Side-chain swaps in a nanobody against an ImmA/IrrE family metallo-endopeptidase

The surface covered by the binder was largely helical, mixing charged side chains with hydrophobic ones. It belonged to an ImmA/IrrE family metallo-endopeptidase from Microbacteriaceae, and the binder was a 125-residue nanobody. All structures and binding outcomes described here were computed, and none was measured.

Target sequence: MLELLRLASERGVTVHACHLPGDMLGCYEPGAERIWFDLRLTPHERRSVIAHELGHHHYGHRESTPRNERLANRYAARLLIDPEEYAQAERLYSEAEAIADELRVTVKIIESYRTLCLGPESMLRSA

Starting binder: QVQLQESGGGLVQAGGSLRLSCAASGRTFDIIVMGWFRQAPGKEREFVAAINFLRRSTKYVDSVKGRFTISRDNSKNTVYLEMNSLKPEDTAVYYCGASIWNLKRPENPAAYQYWGQGTQVTVSS

In silico complex, binder last:
């Protein structure tokens, strides 16, 4: 959590808590450079949501398209998951829920890690 | 998409100092960790030092602690390795690496996606 708040501060992004409407977990206000997260979130959910919204800031997103959501989730996974720790957890557990608990992230972040970050393309993005 | 260029290598007498620089260019905003590794002839590439921009932490191999300092210039995507009290055993090609992952153990070269071409450091007795 402190790491993410430092990153936000360095980028001129403020982070706020409130009661968000409906099932909304978080949002990012482009232009205002503000992140909001829902007060009902657990610590692991809060971490994951803030990292996701930082992804929208990182890529300069102004709307929530399916591609923009995938990019934000990928960014969040890179901030929250150490690949070596993931590999160790995967040797112990096969289910995404158990890995998410072990790594203290949401299942959504584990799913994003598996589909968007793993594989030769992710390791070869430098080329 | 990211290019790394080392500079500052050269020949120095034992006890001397050098400062290595690693300049990152291209799509550098994704980089979370930068590190220095070195390889002497006939040896494997060895971890020297790393800096994690998110954790605001540094790590060093024991043989260089107290002599080497890694630092970052936030106004540029440049990382430095200040090397003091150099010894002949510090002679190697020094490589800069960069990772887009938030590494807890930055010693593993397999965790780095981008590498520079290396700069030669030679310490004469």
């Amino acid at each position: 959590m402190l790491e993410l708040l430092r990153l936000a501060s360095e980028r001129g992004v403020t982070v706020h808590a409130c009661h968000l409407p409906g099932d909304m977990l978080g949002c990012y206000e482009p232009g205002a450079e503000r992140i909001w997260f829902d007060l009902r979130l657990t610590p692991h959910e809060r971490r994951s949501v803030i990292a996701h919204e930082l992804g929208h800031h990182h890529y300069g997103h102004r709307e929530s398209t399916p591609r923009n959501e995938r990019l934000a989730n990928r960014y969040a996974a890179r901030l929250l998951i150490d690949p070596e720790e993931y590999a160790q957890a995967e040797r112990l557990y096969s289910e995404a829920e158990a890995i998410a608990d072990e790594l203290r992230v949401t299942v959504k972040i584990i799913e994003s890690y598996r589909t968007l970050c793993l594989g030769p393309e992710s390791m070869l993005r430098s080329a | 998409q990211v290019q790394l260029q080392e500079s500052g290598g050269g020949l120095v007498q034992a006890g001397g100092s050098l400062r290595l620089s690693c300049a990152a260019s291209g799509r550098t905003f994704d980089i979370i960790v930068m590190g220095w590794f070195r390889q002497a002839p006939g040896k494997e590439r060895e971890f020297v030092a790393a800096i994690n921009f998110l954790r605001r932490s540094t790590k060093y191999v024991d043989s260089v602690k107290g002599r080497f300092t890694i630092s970052r210039d936030n106004s540029k995507n440049t990382v430095y390795l200040e090397m003091n009290s150099l010894k002949p055993e510090d002679t190697a090609v020094y490589y800069c690496g960069a990772s887009i992952w938030n590494l807890k153990r930055p010693e593993n070269p397999a965790a780095y996606q981008y590498w520079g071409q290396g700069t030669q450091v030679t310490v004469s007795s």

Residues are numbered sequentially along each chain, not by an antibody scheme. In the starting model, CDR1 lay against target His58 and Arg78, CDR2 against the helix bearing Glu3 and Glu10, and CDR3 along the stretch from Arg78 to Glu85. Each mutant was compared with its parent, the best design up to that point, and its swaps were carried forward only where stated.

(1) Arg56Leu + Trp101Ser + Asn102Phe was flagged for a large predicted loss of affinity. In the parent, binder Arg56 paired with target Glu10, Trp101 lay against Arg78, Pro83, Tyr113 and Cys117, and Asn102 hydrogen-bonded to Glu3 and the backbone of Arg78 and Leu79. The mutant could not be placed reliably, and no single swap could be blamed.

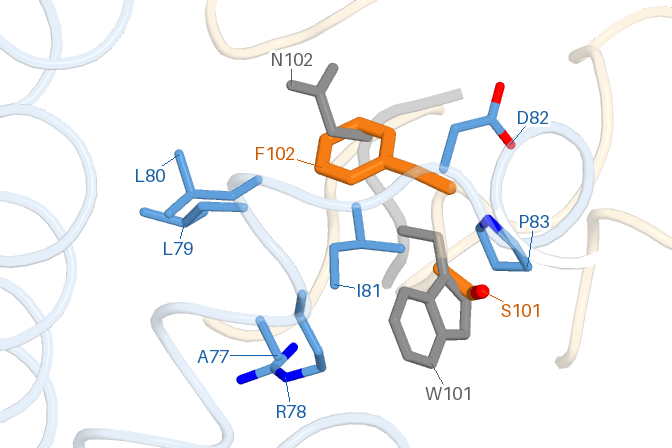
Asn102Phe and Trp101Ser overlaid on the parent's pose near target Arg78, Leu79 and Pro83, with old side chains gray, new ones orange and target residues blue. The close-ups each come from a single predicted structure, whose polar contacts are dashed; the description keeps to bonds found in a majority of the models.

(2) Carrying Trp101Ser + Asn102Phe + Leu103Asn, the binder formed a far weaker predicted interaction than the parent. Its position was again uncertain, although Arg56 was intact. Binder Leu103 had only grazed target Asp82, so suspicion fell on the lost ring at 101 and amide at 102.

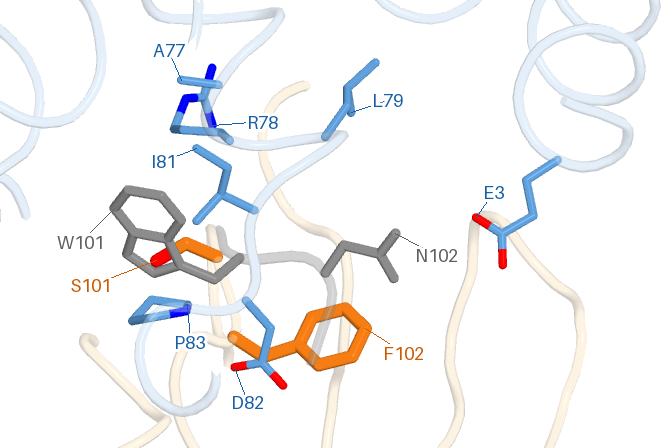
Asn102Phe and Trp101Ser overlaid on the parent's pose near target Glu3, Arg78 and Pro83.

(3) With Arg55Lys, the binder was expected to bind much like the parent. The lysine still rested against target Glu3 but lacked arginine's salt bridge, while its backbone hydrogen-bonded to Arg6. That salt bridge thus appeared dispensable here.

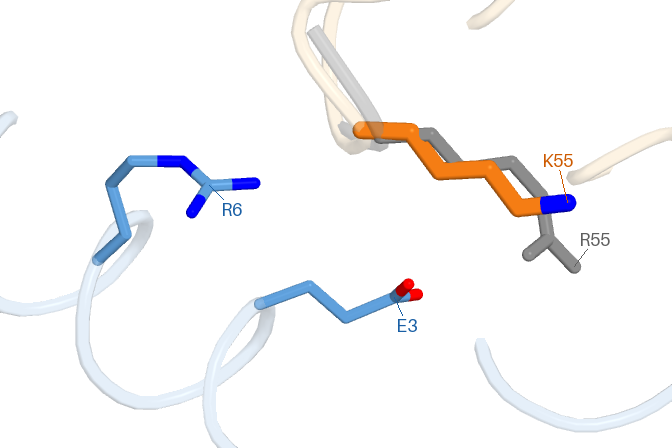
Arg55Lys beside target Glu3 and Arg6.

(4) The Asp30Tyr + Ile100Leu + Tyr114Ile mutant lost predicted affinity. Binder Asp30 had formed a salt bridge with target Arg78 and a hydrogen bond to His58, whereas tyrosine only brushed Tyr59. Leu100 kept the contact with Arg78 and added Met123, and Ile114 lost touch with Ser126. Removing the charge opposite Arg78 was a plausible cause, though it was not isolated.

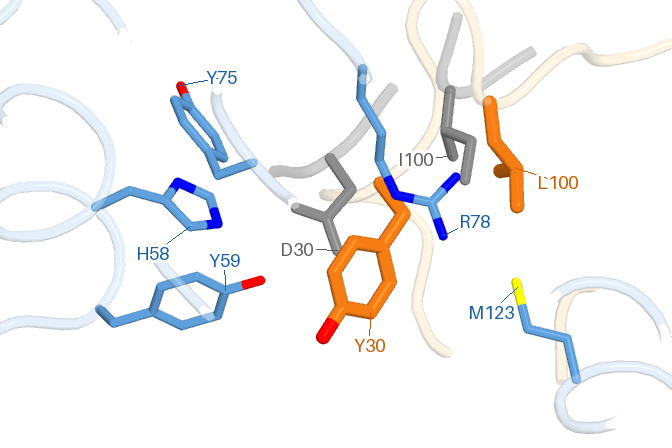
Asp30Tyr and Ile100Leu near target His58, Tyr59, Arg78 and Met123.

(5) Phe29Gln + Arg55Lys + Trp101Phe was flagged for a predicted gain in affinity and became the parent. Binder Phe101 covered the same target residues as tryptophan had, with a smaller ring. Gln29 made less contact with target His58 than phenylalanine, and Lys55 traded Glu3 for a backbone hydrogen bond to Arg6. These contacts did not explain the gain.

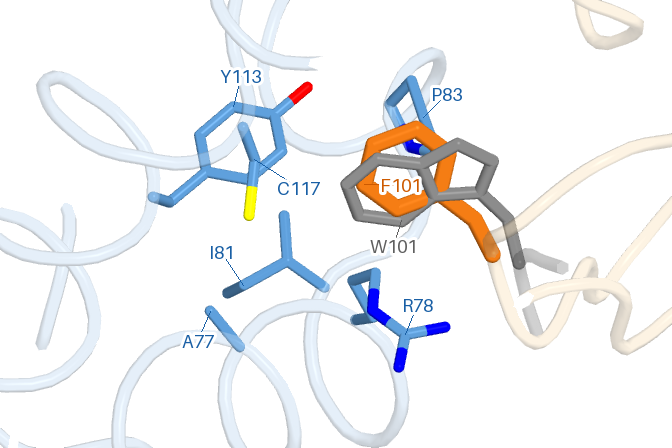
Trp101Phe among target Arg78, Pro83, Tyr113 and Cys117.

(6) Carrying Lys55Arg + Phe101Arg + Leu103Asn, the binder made a much weaker modelled interaction. No dependable arrangement emerged. Arginine had been tolerated at binder position 55, and Leu103 was peripheral, so the likeliest difficulty was a positive charge at 101, in a largely nonpolar site bordered by target Arg78.

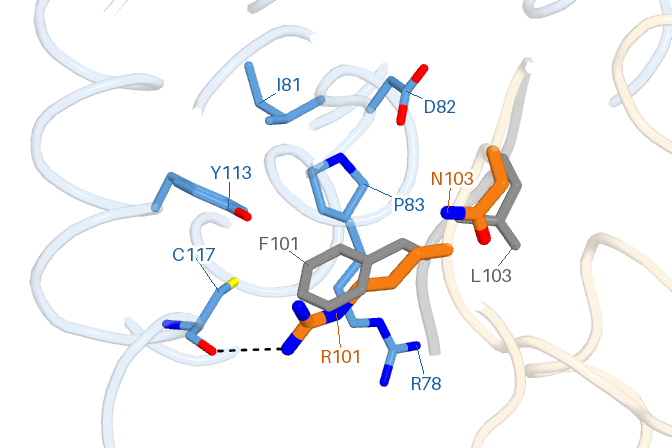
Phe101Arg and Leu103Asn near target Arg78, Asp82 and Pro83.

(7) With Phe101Ile, the binder was predicted to bind worse than the parent. Isoleucine kept target Arg78 and Pro83 but no longer reached Tyr113 or Cys117, and new contacts from binder residues 103 to 105 did not compensate. Its shape, branched next to the backbone, may have fitted the site poorly.

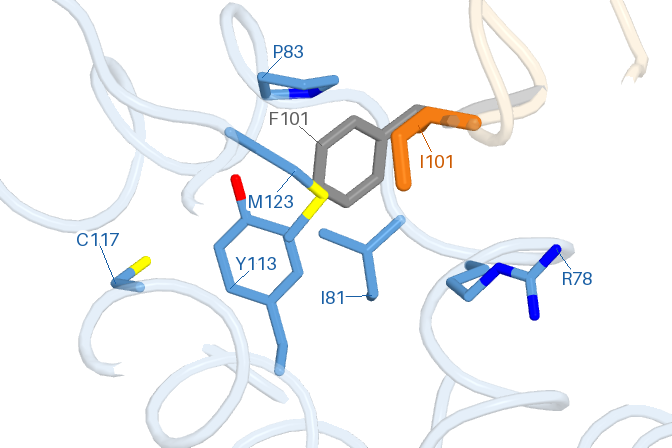
Phe101Ile among target Arg78, Pro83, Tyr113 and Cys117.

(8) The Arg27Pro + Asn102Phe + Arg105Glu mutant lost a great deal of computed affinity. Its placement was unresolved. The swaps removed the side chain hydrogen-bonded to target Ser126, took away the amide at binder position 102, and put a negative charge where Arg105 had paired with target Glu84. Any of these could have contributed.

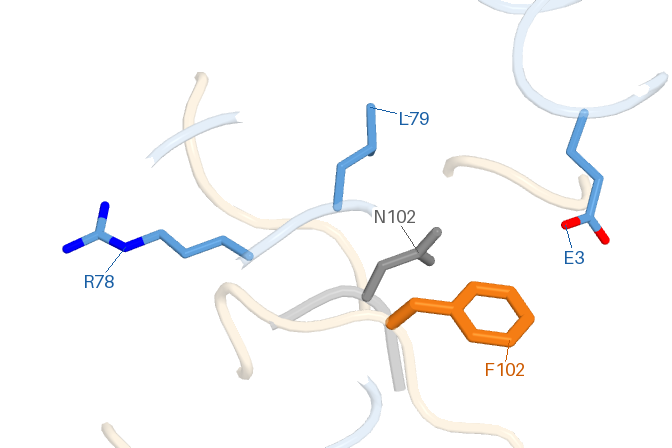
Asn102Phe beside target Glu3, Arg78 and Leu79.

(9) Lys55Trp + Asn102Tyr + Leu103Arg was flagged for a steep drop in predicted affinity. The model gave no trustworthy complex. Binder Lys55 and Leu103 had made only light contacts, so a bulky ring replacing the closely hydrogen-bonded Asn102 was the main suspect, although crowding by tryptophan was also possible.

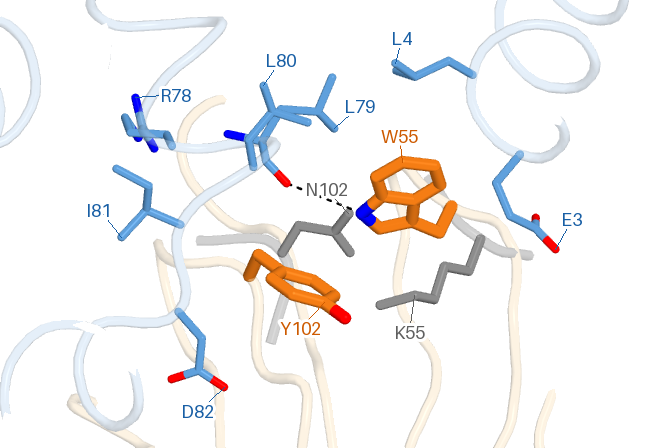
Asn102Tyr and Lys55Trp near target Glu3, Arg78 and Leu79.

(10) Carrying Leu54Ile + Lys55Arg + Lys104Tyr, the binder formed a weaker predicted interaction than the parent. Binder Ile54 added target Leu79 to its contact with Leu7, and Arg55 paired with Glu3. Tyr104, however, could not keep lysine's salt bridge to target Glu85, and binder Arg105 lost its own to Glu84. Poorer charge pairing at this acidic patch may have outweighed the additions.

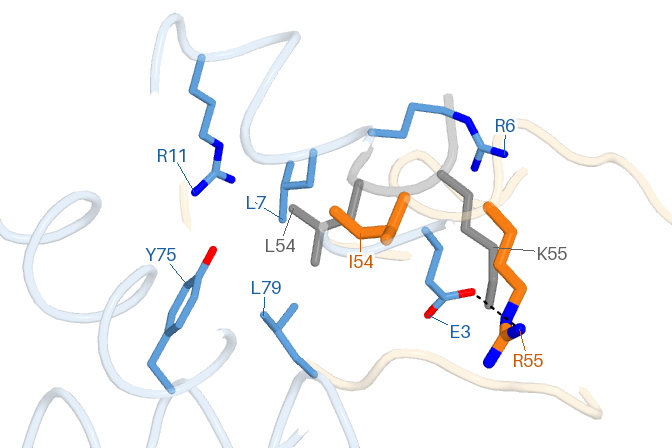
Leu54Ile and Lys55Arg near target Glu3, Leu7 and Leu79.

(11) With Leu54Val, the binder was predicted to bind better, and this mutant became the parent. Leucine had leaned on target Leu7, whereas valine sat against Glu3 and Leu79. New hydrogen bonds linked binder Gln29, Asp30 and Lys104 to target His58, Tyr59 and Asp82, respectively, suggesting that the shorter side chain let the loops settle more favorably.

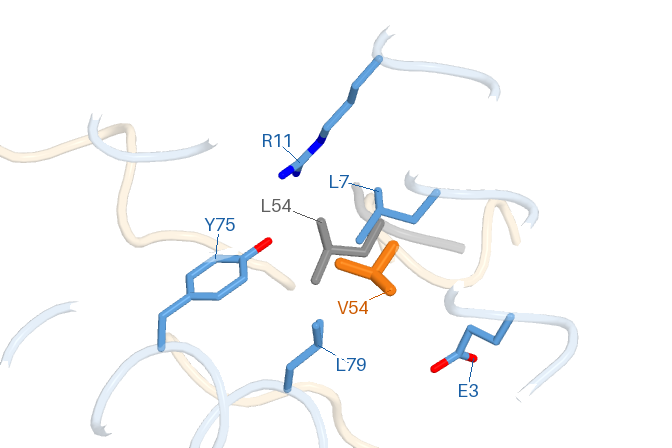
Leu54Val near target Glu3, Leu7 and Leu79.

(12) The Ile100Arg + Phe101Ala + Asn108Tyr mutant suffered a large loss of predicted affinity. It found no convincing position. Binder Ile100 and Phe101 had both lain against target Arg78, while Asn108 hardly met Glu84. A like charge beside Arg78 and the removal of the neighboring ring were both likely to be costly.

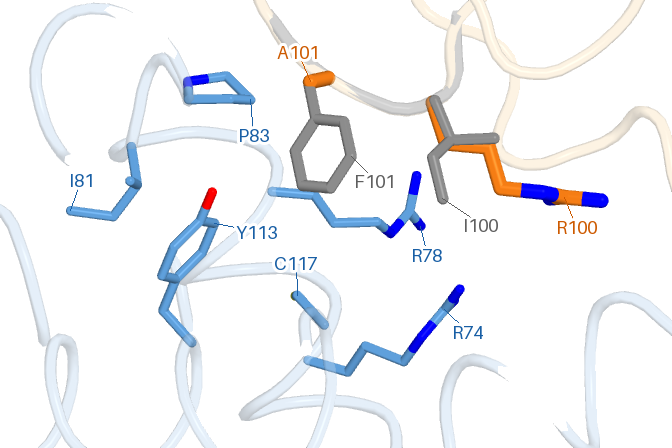
Phe101Ala and Ile100Arg overlaid on the parent's pose near target Arg74, Arg78 and Pro83.

(13) Arg56Asn + Phe101Pro + Leu103Tyr was flagged for a severe predicted loss of affinity. The complex could not be modelled with confidence. Asparagine lacked the charge that had paired binder Arg56 with target Glu10, and proline both removed the aromatic ring at 101 and constrained the backbone. Their effects could not be separated from that of Tyr103.

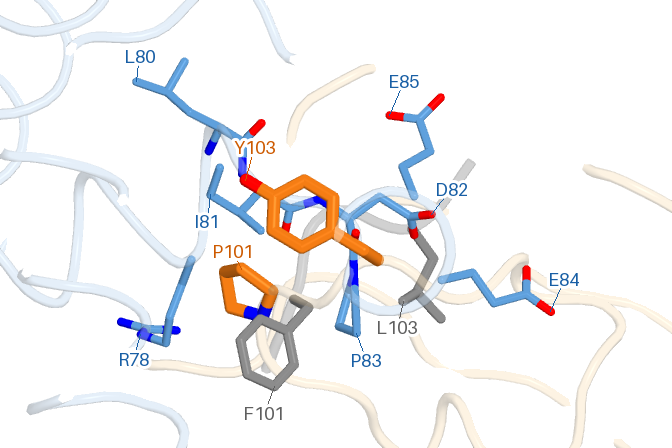
Leu103Tyr and Phe101Pro overlaid on the parent's pose near target Arg78, Asp82 and Pro83.

(14) Carrying Asn102Ser, the binder formed a far weaker computed interaction than the parent. Serine kept the backbone hydrogen bond with target Arg78 and still touched Leu79, but lost the side-chain bonds to Glu3 and the Leu79 backbone. Binder Lys55 also lost the salt bridge it had made with Glu3 in the parent. Since a small polar residue fared badly, as had every mutant with a ring here, the amide's reach and bonding geometry appeared to be what mattered.

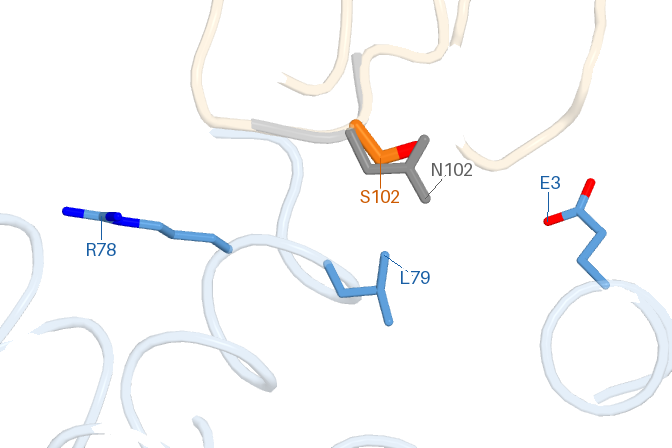
Asn102Ser beside target Glu3, Arg78 and Leu79.

(15) With Phe101Leu, the binder was expected to bind better, and the swap was carried forward. Leucine retained target Arg78 and Pro83 and exchanged Tyr113 and Cys117 for Leu124. Binder Ile100 gained Met123 and Leu124, and Leu103 settled on Pro83. Isoleucine had also given up Tyr113 and Cys117, but without gaining Leu124, so leucine's advantage probably lay in a shape that accommodated the target's C-terminal loop.

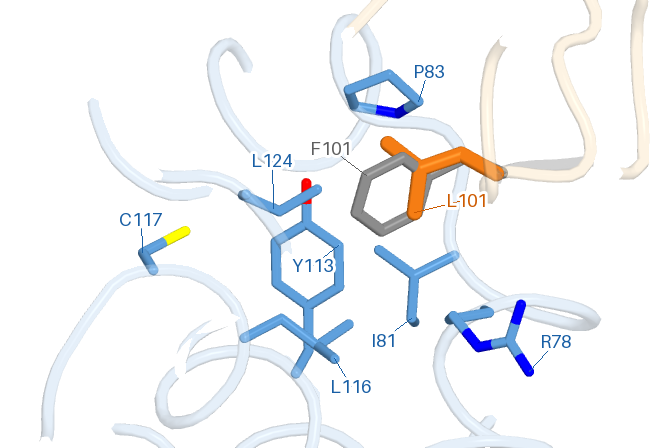
Phe101Leu among target Arg78, Pro83, Tyr113 and Leu124.

(16) The Arg105Tyr mutant roughly kept the parent's predicted affinity. Tyrosine gave up the salt bridge with target Glu84 but lay against both Asp82 and Glu84, while binder Gln29 and Asp30 lost contact with target Tyr59. The ring's packing may have offset these losses.

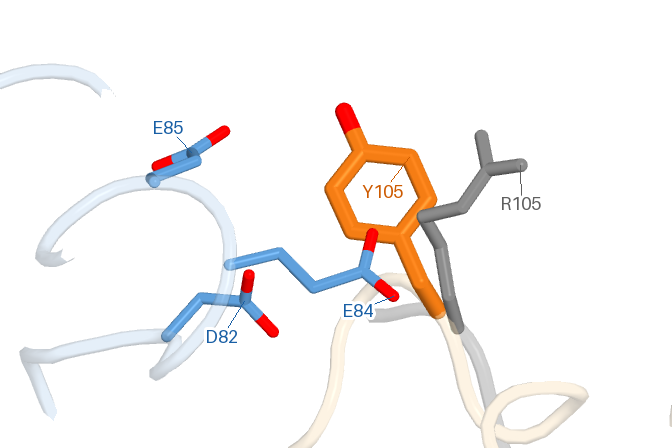
Arg105Tyr beside target Asp82, Glu84 and Glu85.

(17) Leu103Met was flagged as making little difference to predicted affinity. Methionine rested on target Pro83 as leucine had, suggesting that either nonpolar side chain could serve there.

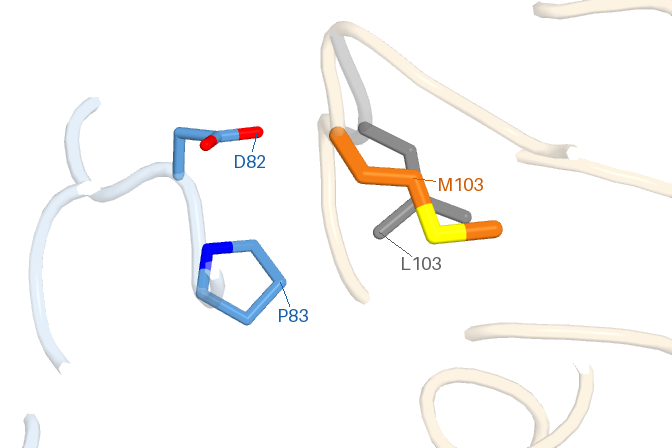
Leu103Met beside target Asp82 and Pro83.

The best design overall was mutant 15, which differed from the start by Phe29Gln + Leu54Val + Arg55Lys + Trp101Leu. It had a confidently modelled interface and was predicted to bind far better than the starting binder.

Final binder: QVQLQESGGGLVQAGGSLRLSCAASGRTQDIIVMGWFRQAPGKEREFVAAINFVKRSTKYVDSVKGRFTISRDNSKNTVYLEMNSLKPEDTAVYYCGASILNLKRPENPAAYQYWGQGTQVTVSS

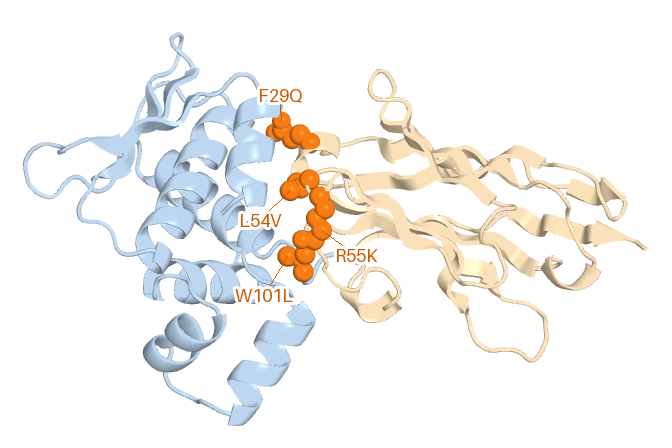
The whole final complex, with the target pale blue, the binder pale orange and the side chains that differ from the start as orange spheres.

The predictions favored an interface centered on binder residues 100 to 102. Asparagine at 102, bridging target Glu3 and the Leu79 backbone, was the clearest requirement. Position 101 called for a hydrophobic side chain against target Arg78 and Pro83, with leucine preferred to phenylalanine and phenylalanine to isoleucine. Beside it, Ile100 met target Arg78, Met123 and Leu124. At binder position 54, the compact valine was preferred to leucine.

Around this core, the favored designs kept binder Asp30, Arg56 and Lys104 opposite target Arg78, Glu10 and Glu85, although none was tested alone. Binder position 55 accepted lysine or arginine, 103 leucine or methionine, and 105 arginine or tyrosine. The predictions argued against serine at 102 and isoleucine at 101. On the weaker evidence of combined swaps, they also disfavored rings at 102, arginine at 100 or 101, and serine, alanine or proline at 101.